Scientist: The target is a C2 domain-containing protein from the Brassicaceae, possibly just one domain of it.

Its sequence is: MMNDEQKTDKKQRLIRKGKKVQEPVNTQLVVNIFEGFTKDERDLTQAHMGAEYFRVMAWIKEEDEQETIGVRSFRGFHQFNERLVFPLDCSSYKYIYIELIKVHSRRDPATSKGTVVMGRAKIRLPPWTSRGKFTSKFNLVGLNSDRCVEIKGYLNLSMQLHRYLER

The starting design, a 73-residue minibinder, is: RIDVEKVVGAFRDIDSSNQKSLQELLSFIDEHGSAEEFEEAIVIIENAVKNRIVELLLTYLWFFVREIRRARR

Predicted complex (target, then binder):
Amino acid sequence: MMNDEQKTDKKQRLIRKGKKVQEPVNTQLVVNIFEGFTKDERDLTQAHMGAEYFRVMAWIKEEDEQETIGVRSFRGFHQFNERLVFPLDCSSYKYIYIELIKVHSRRDPATSKGTVVMGRAKIRLPPWTSRGKFTSKFNLVGLNSDRCVEIKGYLNLSMQLHRYLER
Amino acid sequence: RIDVEKVVGAFRDIDSSNQKSLQELLSFIDEHGSAEEFEEAIVIIENAVKNRIVELLLTYLWFFVREIRRARR
């Protein structure tokens, strides 16, 4: 994982190589999030279907955390079908970090925590030079009641690097 | 008290960059986490060693460290 100094140094070397670019290319990672699945651990959730929503939180840079709108689930399946776009200012990023969260309705203030992370993924980005779309199901990791790491579900998503000339 | 280097040594069959990542994550927890957070991390690591699930472990620990970092800001 590269630190800020290395990113700055790479940017400076690119500038010093003397290519004047009047219209620099903007690079974005476009992530389409399709469906998620989370194992039902307790389920009285069917009786509270209207009380809970699910979101995907994702980031490459800590300061640029993005999330989907909330969706309701059907038998542990969550249909997000939403696009997230992450601007990338250099080639040094290696991972996108993902949390699938359950958001509890605040109808019961006594349990006011409101969010539970159902599972997590740390997914390697496509190679910087890639132009392809990469689609897969990615395992969501969490901890079970015996304090063992396990797969808690999956998230189906695609990733593609897009390059644009800024005008 | 369990030695960080001994725990990481149990993963010697994985590549060296994963061993370094594990050592860095556990060392962060030892230095910046509470005694309870360190103890929990050790239990999780020991269970992962028994079950040979290093990839899942490294993913989980990355987020475990992130939670500690955010709580300390």

Where does it sit?

Colleague: Mostly on beta strands. Binder helix 3 meets target Leu143, Arg147 and Cys148. Helix 4 runs from a hydrophobic patch around target Val141 and Val149 to target Trp59 and Tyr97, which have charged neighbours. All structures and binding effects here are computed predictions, not experimental findings.

Scientist: Each trial is compared with the best design so far, the reference. Is the binder swap Leu22→Thr a gain, a loss or no change?

Colleague: A predicted loss. Binder Leu22, in helix 2, has no steady contact with the target, yet the variant cannot be placed reliably. Threonine is more polar and less suited to helices, so it may unsettle the binder's own fold.

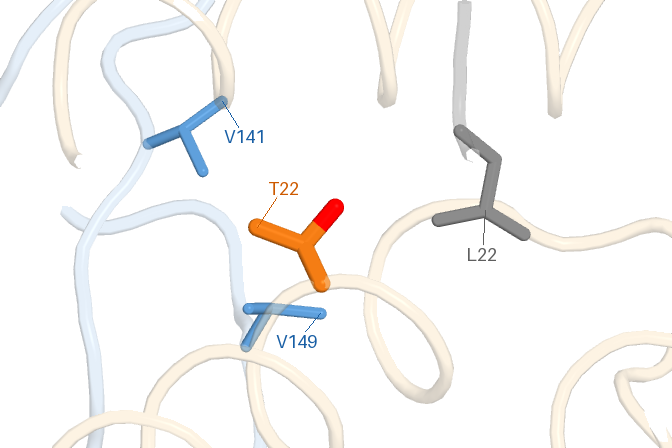
Leu22→Thr laid onto the earlier pose, with the old side chain gray, the new one orange, and target Val141 and Val149 blue. Throughout, dashed lines are the polar contacts of just the one model drawn; only those that persist from model to model count as bonds in the text.

Scientist: Which direction does binding move with Ile44→Val + Tyr60→Glu + Arg66→Gln?

Colleague: Downward in the prediction, and the pose becomes uncertain. Binder Ile44 and Tyr60 both rest against target Leu143, while binder Arg66 pairs with target Glu62, Glu65 and Glu99. Putting a charge on the hydrophobic patch under Tyr60 looks costly, but the three swaps cannot be separated.

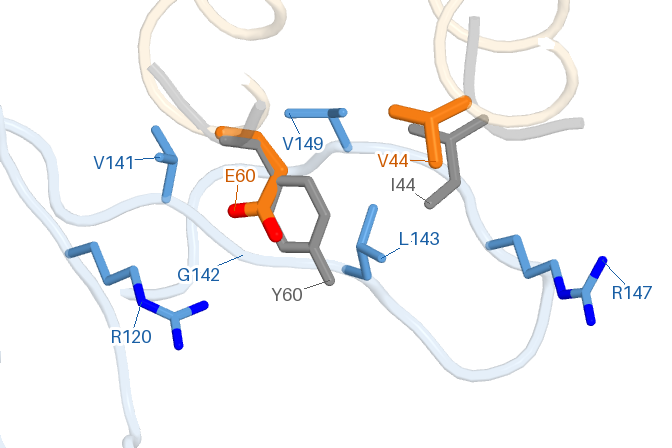
Tyr60→Glu and Ile44→Val with target Val141, Gly142, Leu143 and Val149.

Scientist: I need a binder at least as good as the reference. Does Leu56→Val + Arg66→Glu + Glu67→Leu clear that bar?

Colleague: Yes, it is predicted to match it, though the reference stays. In helix 4, Val56 still reaches target Val141, Val149 and Ile151. Binder Glu66 stays against target Trp59 but trades arginine's salt bridges for a like charge near target Glu62. Binder Leu67 removes a like charge near target Glu99, so these effects may offset each other.

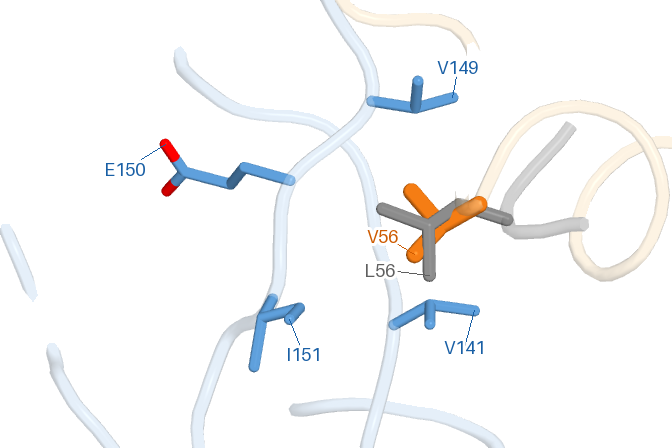
Leu56→Val with target Val141, Val149, Glu150 and Ile151.

Scientist: Gain, loss or no change from Trp62→Glu?

Colleague: No real change is predicted, so it is not kept. The binder's tryptophan lies against target Trp59 and Tyr97. Glutamate instead hydrogen-bonds to Tyr97 and forms a salt bridge with target Lys122, while binder Arg69 gains one with the target's own Glu62. Polar contacts seem to make up for the aromatic packing.

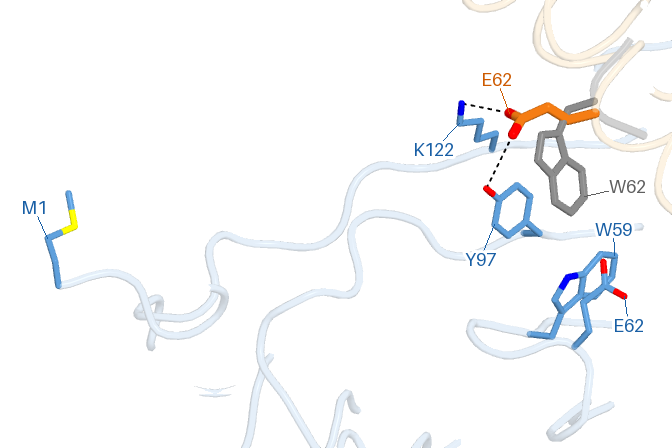
Trp62→Glu with target Trp59, Glu62, Tyr97 and Lys122.

Scientist: Which way does binding go with Glu40→Ile + Val43→Thr + Leu57→Ser?

Colleague: Downward, as modelled, with no dependable pose. Binder Val43 leans on target Arg147, while binder Glu40 and Leu57 only graze target Leu143 and Val149, respectively. Making positions 43 and 57 polar could weaken packing at the interface or within the binder.

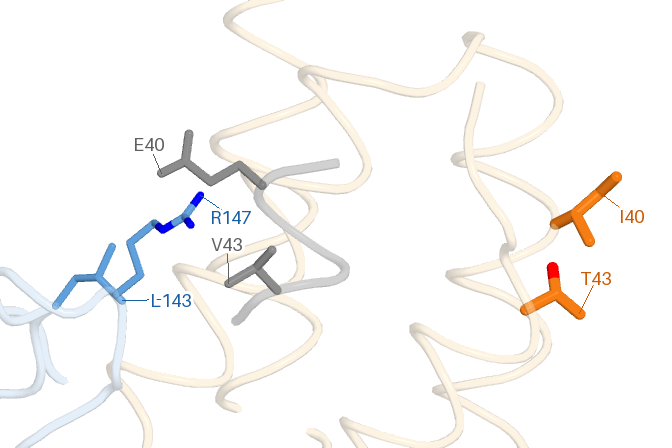
Glu40→Ile and Val43→Thr laid onto the earlier pose, with target Leu143 and Arg147.

Scientist: Does Val43→Arg + Ile44→Val + Arg72→Glu at least equal the reference?

Colleague: No, it is predicted to fall short, and its placement is unclear. Arginine at binder position 43 would face the like charge of target Arg147, and valine at 44 would have less reach toward target Leu143. Either could matter. Binder Arg72 has no lasting target contact to lose.

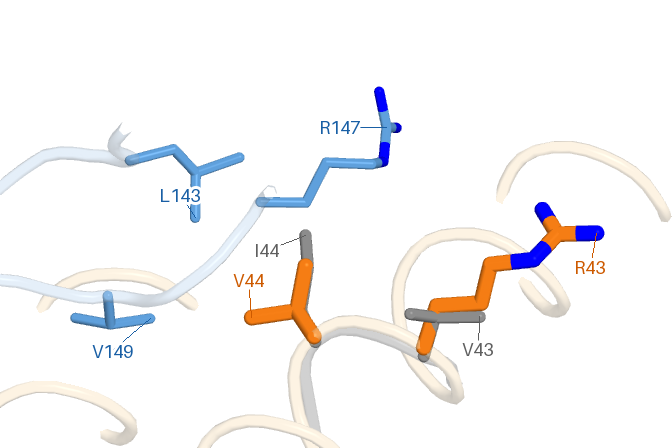
Ile44→Val and Val43→Arg with target Leu143, Arg147 and Val149.

Scientist: Is Phe63→Leu a gain, a loss or neither?

Colleague: A computed loss, leaving no trustworthy pose. From helix 4, the phenylalanine ring nestles among target Trp59, Tyr97, Glu99, Arg120 and Ala121. Leucine is hydrophobic too, which suggests that this spot needs the ring's size or flat shape.

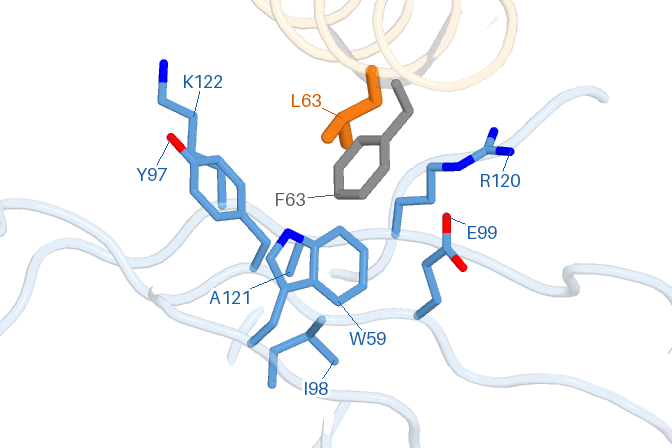
Phe63→Leu with target Trp59, Tyr97, Glu99, Arg120 and Ala121.

Scientist: Where does Asp15→Asn take binding?

Colleague: Upward, by a large predicted margin, and this variant becomes the reference. The swap removes a negative charge from a binder loop. Neither side chain touches the target consistently, so the contacts do not explain the gain.

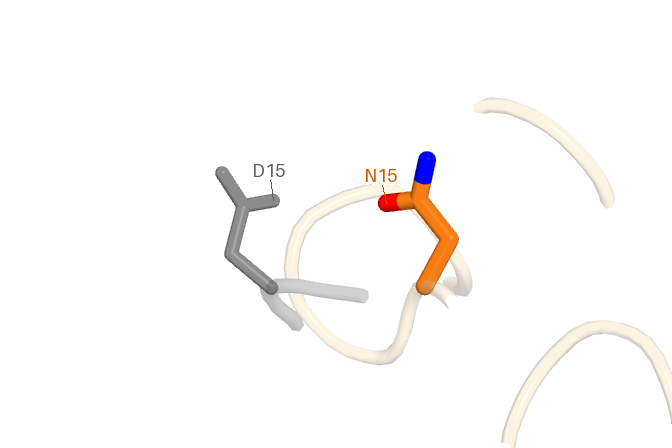
Asp15→Asn, with the old binder laid onto the new pose and no target residue close enough to draw.

Scientist: With Asn15 carried forward, does Val43→Glu clear the bar?

Colleague: No, it falls far short in the prediction. Glutamate might seem a natural partner for target Arg147, but no convincing pose emerges. Variants carrying threonine or arginine here also lost ground, alongside other swaps, so valine's nonpolar packing against the arginine may be what counts.

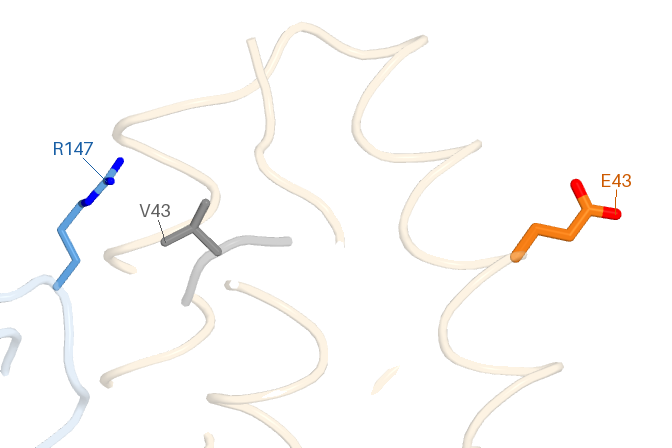
Val43→Glu laid onto the earlier pose, with target Arg147.

Scientist: Gain, loss or no change from Gln23→Gly + Ser27→Arg + Tyr60→Trp?

Colleague: A large predicted loss, with the binder's position unresolved. Binder Tyr60 covers target Gly142, Leu143 and Val149, where tryptophan may be too bulky. The other two positions, in helix 2, make no regular target contact, although glycine could destabilize that helix.

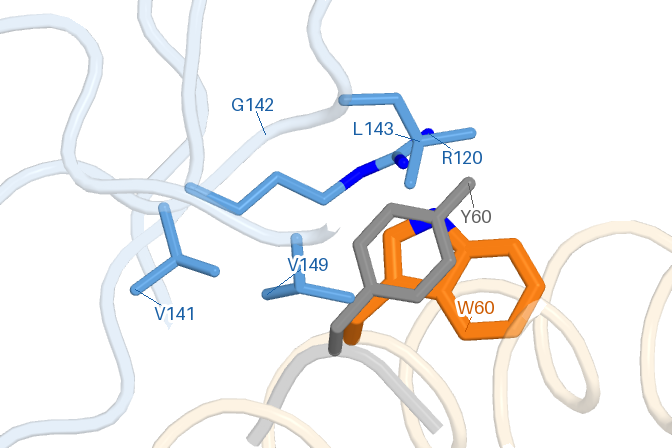
Tyr60→Trp with target Gly142, Leu143 and Val149.

Scientist: Which direction does binding move with Asn47→Asp?

Colleague: Sharply downward, as computed. In the reference, binder Asn47 hydrogen-bonds to the backbone of target Asp146 and Arg147. Aspartate still touches target Cys148 but loses those bonds, and binder Val43 comes away from Arg147. The likely reason is that asparagine's amide can donate hydrogen bonds, while a carboxylate cannot.

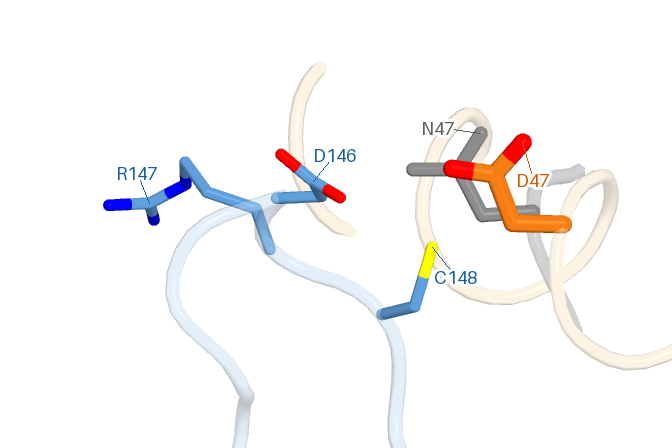
Asn47→Asp with target Asp146, Arg147 and Cys148.

Scientist: Is Ser27→Arg + Leu56→Gln + Trp62→Glu at least as good as the reference?

Colleague: Yes, it is predicted to surpass it, and all three swaps join Asn15 in the new reference. Binder Gln56 keeps leucine's contacts with target Val141 and Ile151, though both it and binder Ile53 lose target Val149. Binder Glu62 gives up packing with target Tyr97 and forms a salt bridge with target Lys122. Binder Arg27 has no steady partner on the target. No single swap can take the credit, and Trp62→Glu alone was neutral in the starting design.

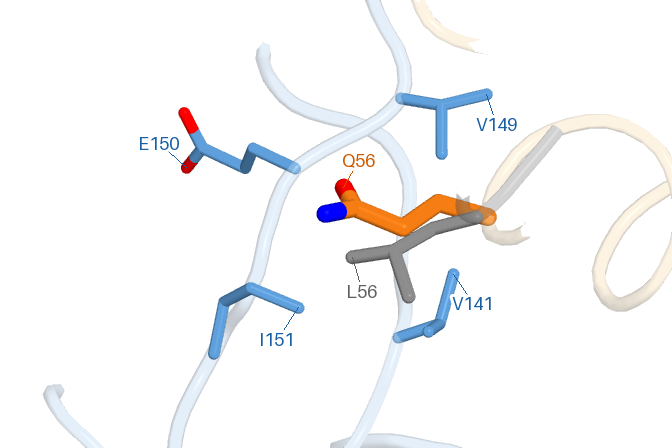
Leu56→Gln with target Val141, Val149, Glu150 and Ile151.

Scientist: On this reference, does Leu22→Thr bring a gain, a loss or no change?

Colleague: A large modelled loss. Neither residue engages the target, so the contacts offer no explanation. A loss in two backgrounds fits the idea that leucine supports the binder's fold.

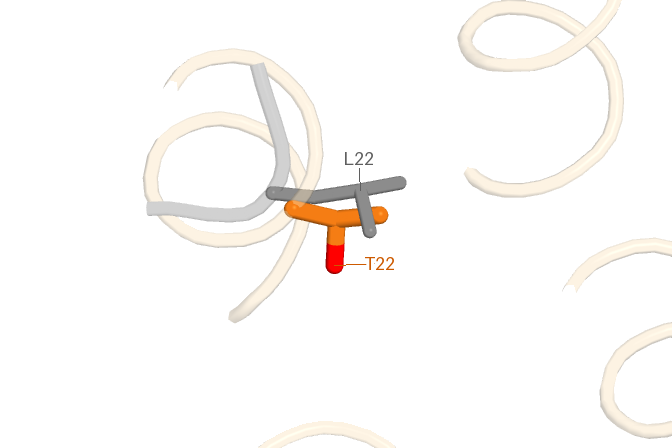
Leu22→Thr, with no target residue near enough to draw.

Scientist: Which way does binding go with Leu22→Thr + Gln23→Gly + Glu36→Ala?

Colleague: Far downward in the prediction. None of these positions holds a target contact before or after, and binder Thr59 even gains packing against target Ala121 and Val141. Leu22→Thr is damaging enough alone that it could account for the drop.

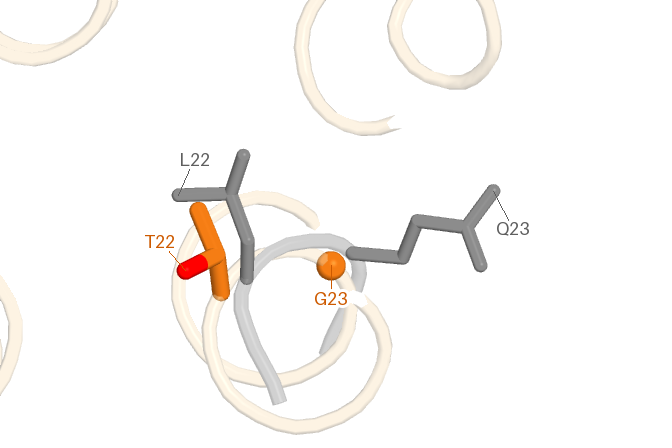
Leu22→Thr and Gln23→Gly, with no target residue in drawing range.

Scientist: Does Asp30→Glu meet the bar?

Colleague: Yes, it is expected to match the reference, which stays as it is. This helix 2 swap keeps the charge and makes no stable target contact. Binder Thr59 picks up target Val141, without evident benefit.

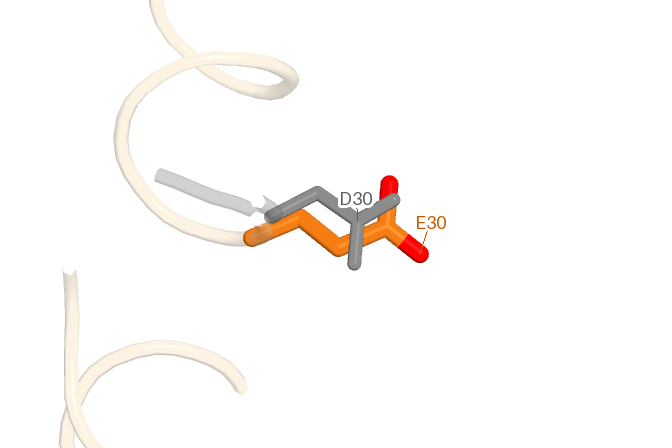
Asp30→Glu, with no target residue close enough to show.

Scientist: Gain, loss or no change from Asn18→Gly + Glu46→Arg + Ile68→Lys?

Colleague: A large predicted loss, and no reliable pose. The original residues, in a loop, helix 3 and helix 4 respectively, have no steady target contacts to explain it. Added positive charge or a disturbed fold might be responsible.

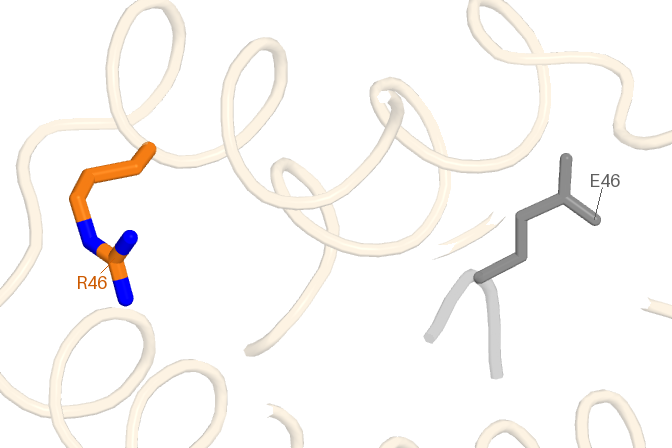
Glu46→Arg laid onto the earlier pose, with no target residue near enough to show.

Scientist: Where does binding move with Ile44→Glu + Asn47→His + Glu62→Phe?

Colleague: Steeply downward, as modelled, with the pose in doubt. Binder Ile44 rests on target Leu143, binder Asn47 bonds to the target backbone, and binder Glu62 pairs with target Lys122. The swaps put a charge by the leucine, a ring in place of the amide and an uncharged group by the lysine. Any of them could contribute.

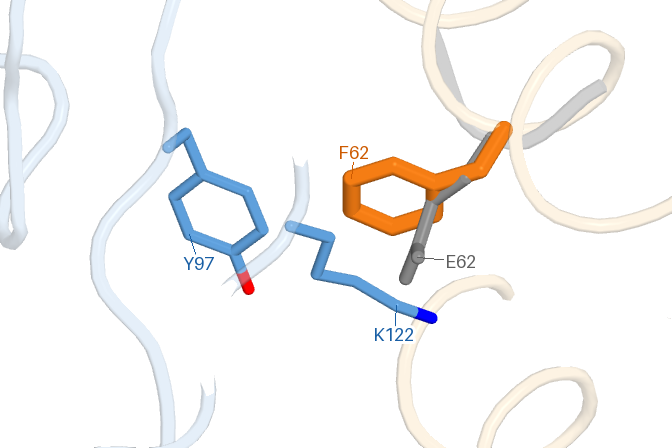
Glu62→Phe with target Tyr97 and Lys122.

Scientist: Which design is best overall?

Colleague: The one carrying Asp15→Asn + Ser27→Arg + Leu56→Gln + Trp62→Glu. It is predicted to bind far better than the start, and its interface is modelled with confidence.

Its sequence is: RIDVEKVVGAFRDINSSNQKSLQELLRFIDEHGSAEEFEEAIVIIENAVKNRIVEQLLTYLEFFVREIRRARR

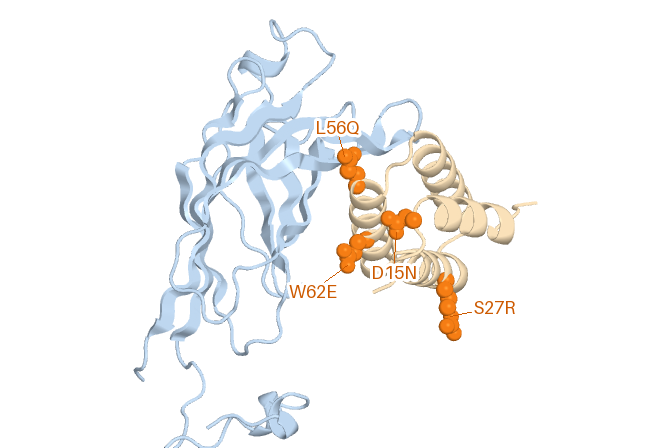
The final complex, with the target pale blue, the binder pale orange and the side chains that differ from the start as orange spheres.

Scientist: So what does this target want from a binder?

Colleague: On binder helix 3, the predictions favor nonpolar Val43 against target Arg147, and the amide of Asn47 bonding to the target backbone at Asp146 and Arg147. On helix 4, they favor aromatic Phe63 beside target Trp59 and Tyr97. Single swaps support all three. Binder Ile44 and Tyr60, both on target Leu143, also look worth keeping, though that evidence comes from combined swaps.

Other binder positions are more forgiving. Position 56 accommodates leucine, valine or glutamine over target Val141 and Ile151. Position 62 takes tryptophan, or a glutamate paired with target Lys122. The salt bridges of binder Arg66 are dispensable in at least one combination.

Away from the interface, the predictions favor asparagine at binder position 15 and leucine at 22. They argue against threonine at 22, a charge at 43, aspartate at 47 and trading the ring at 63 for leucine.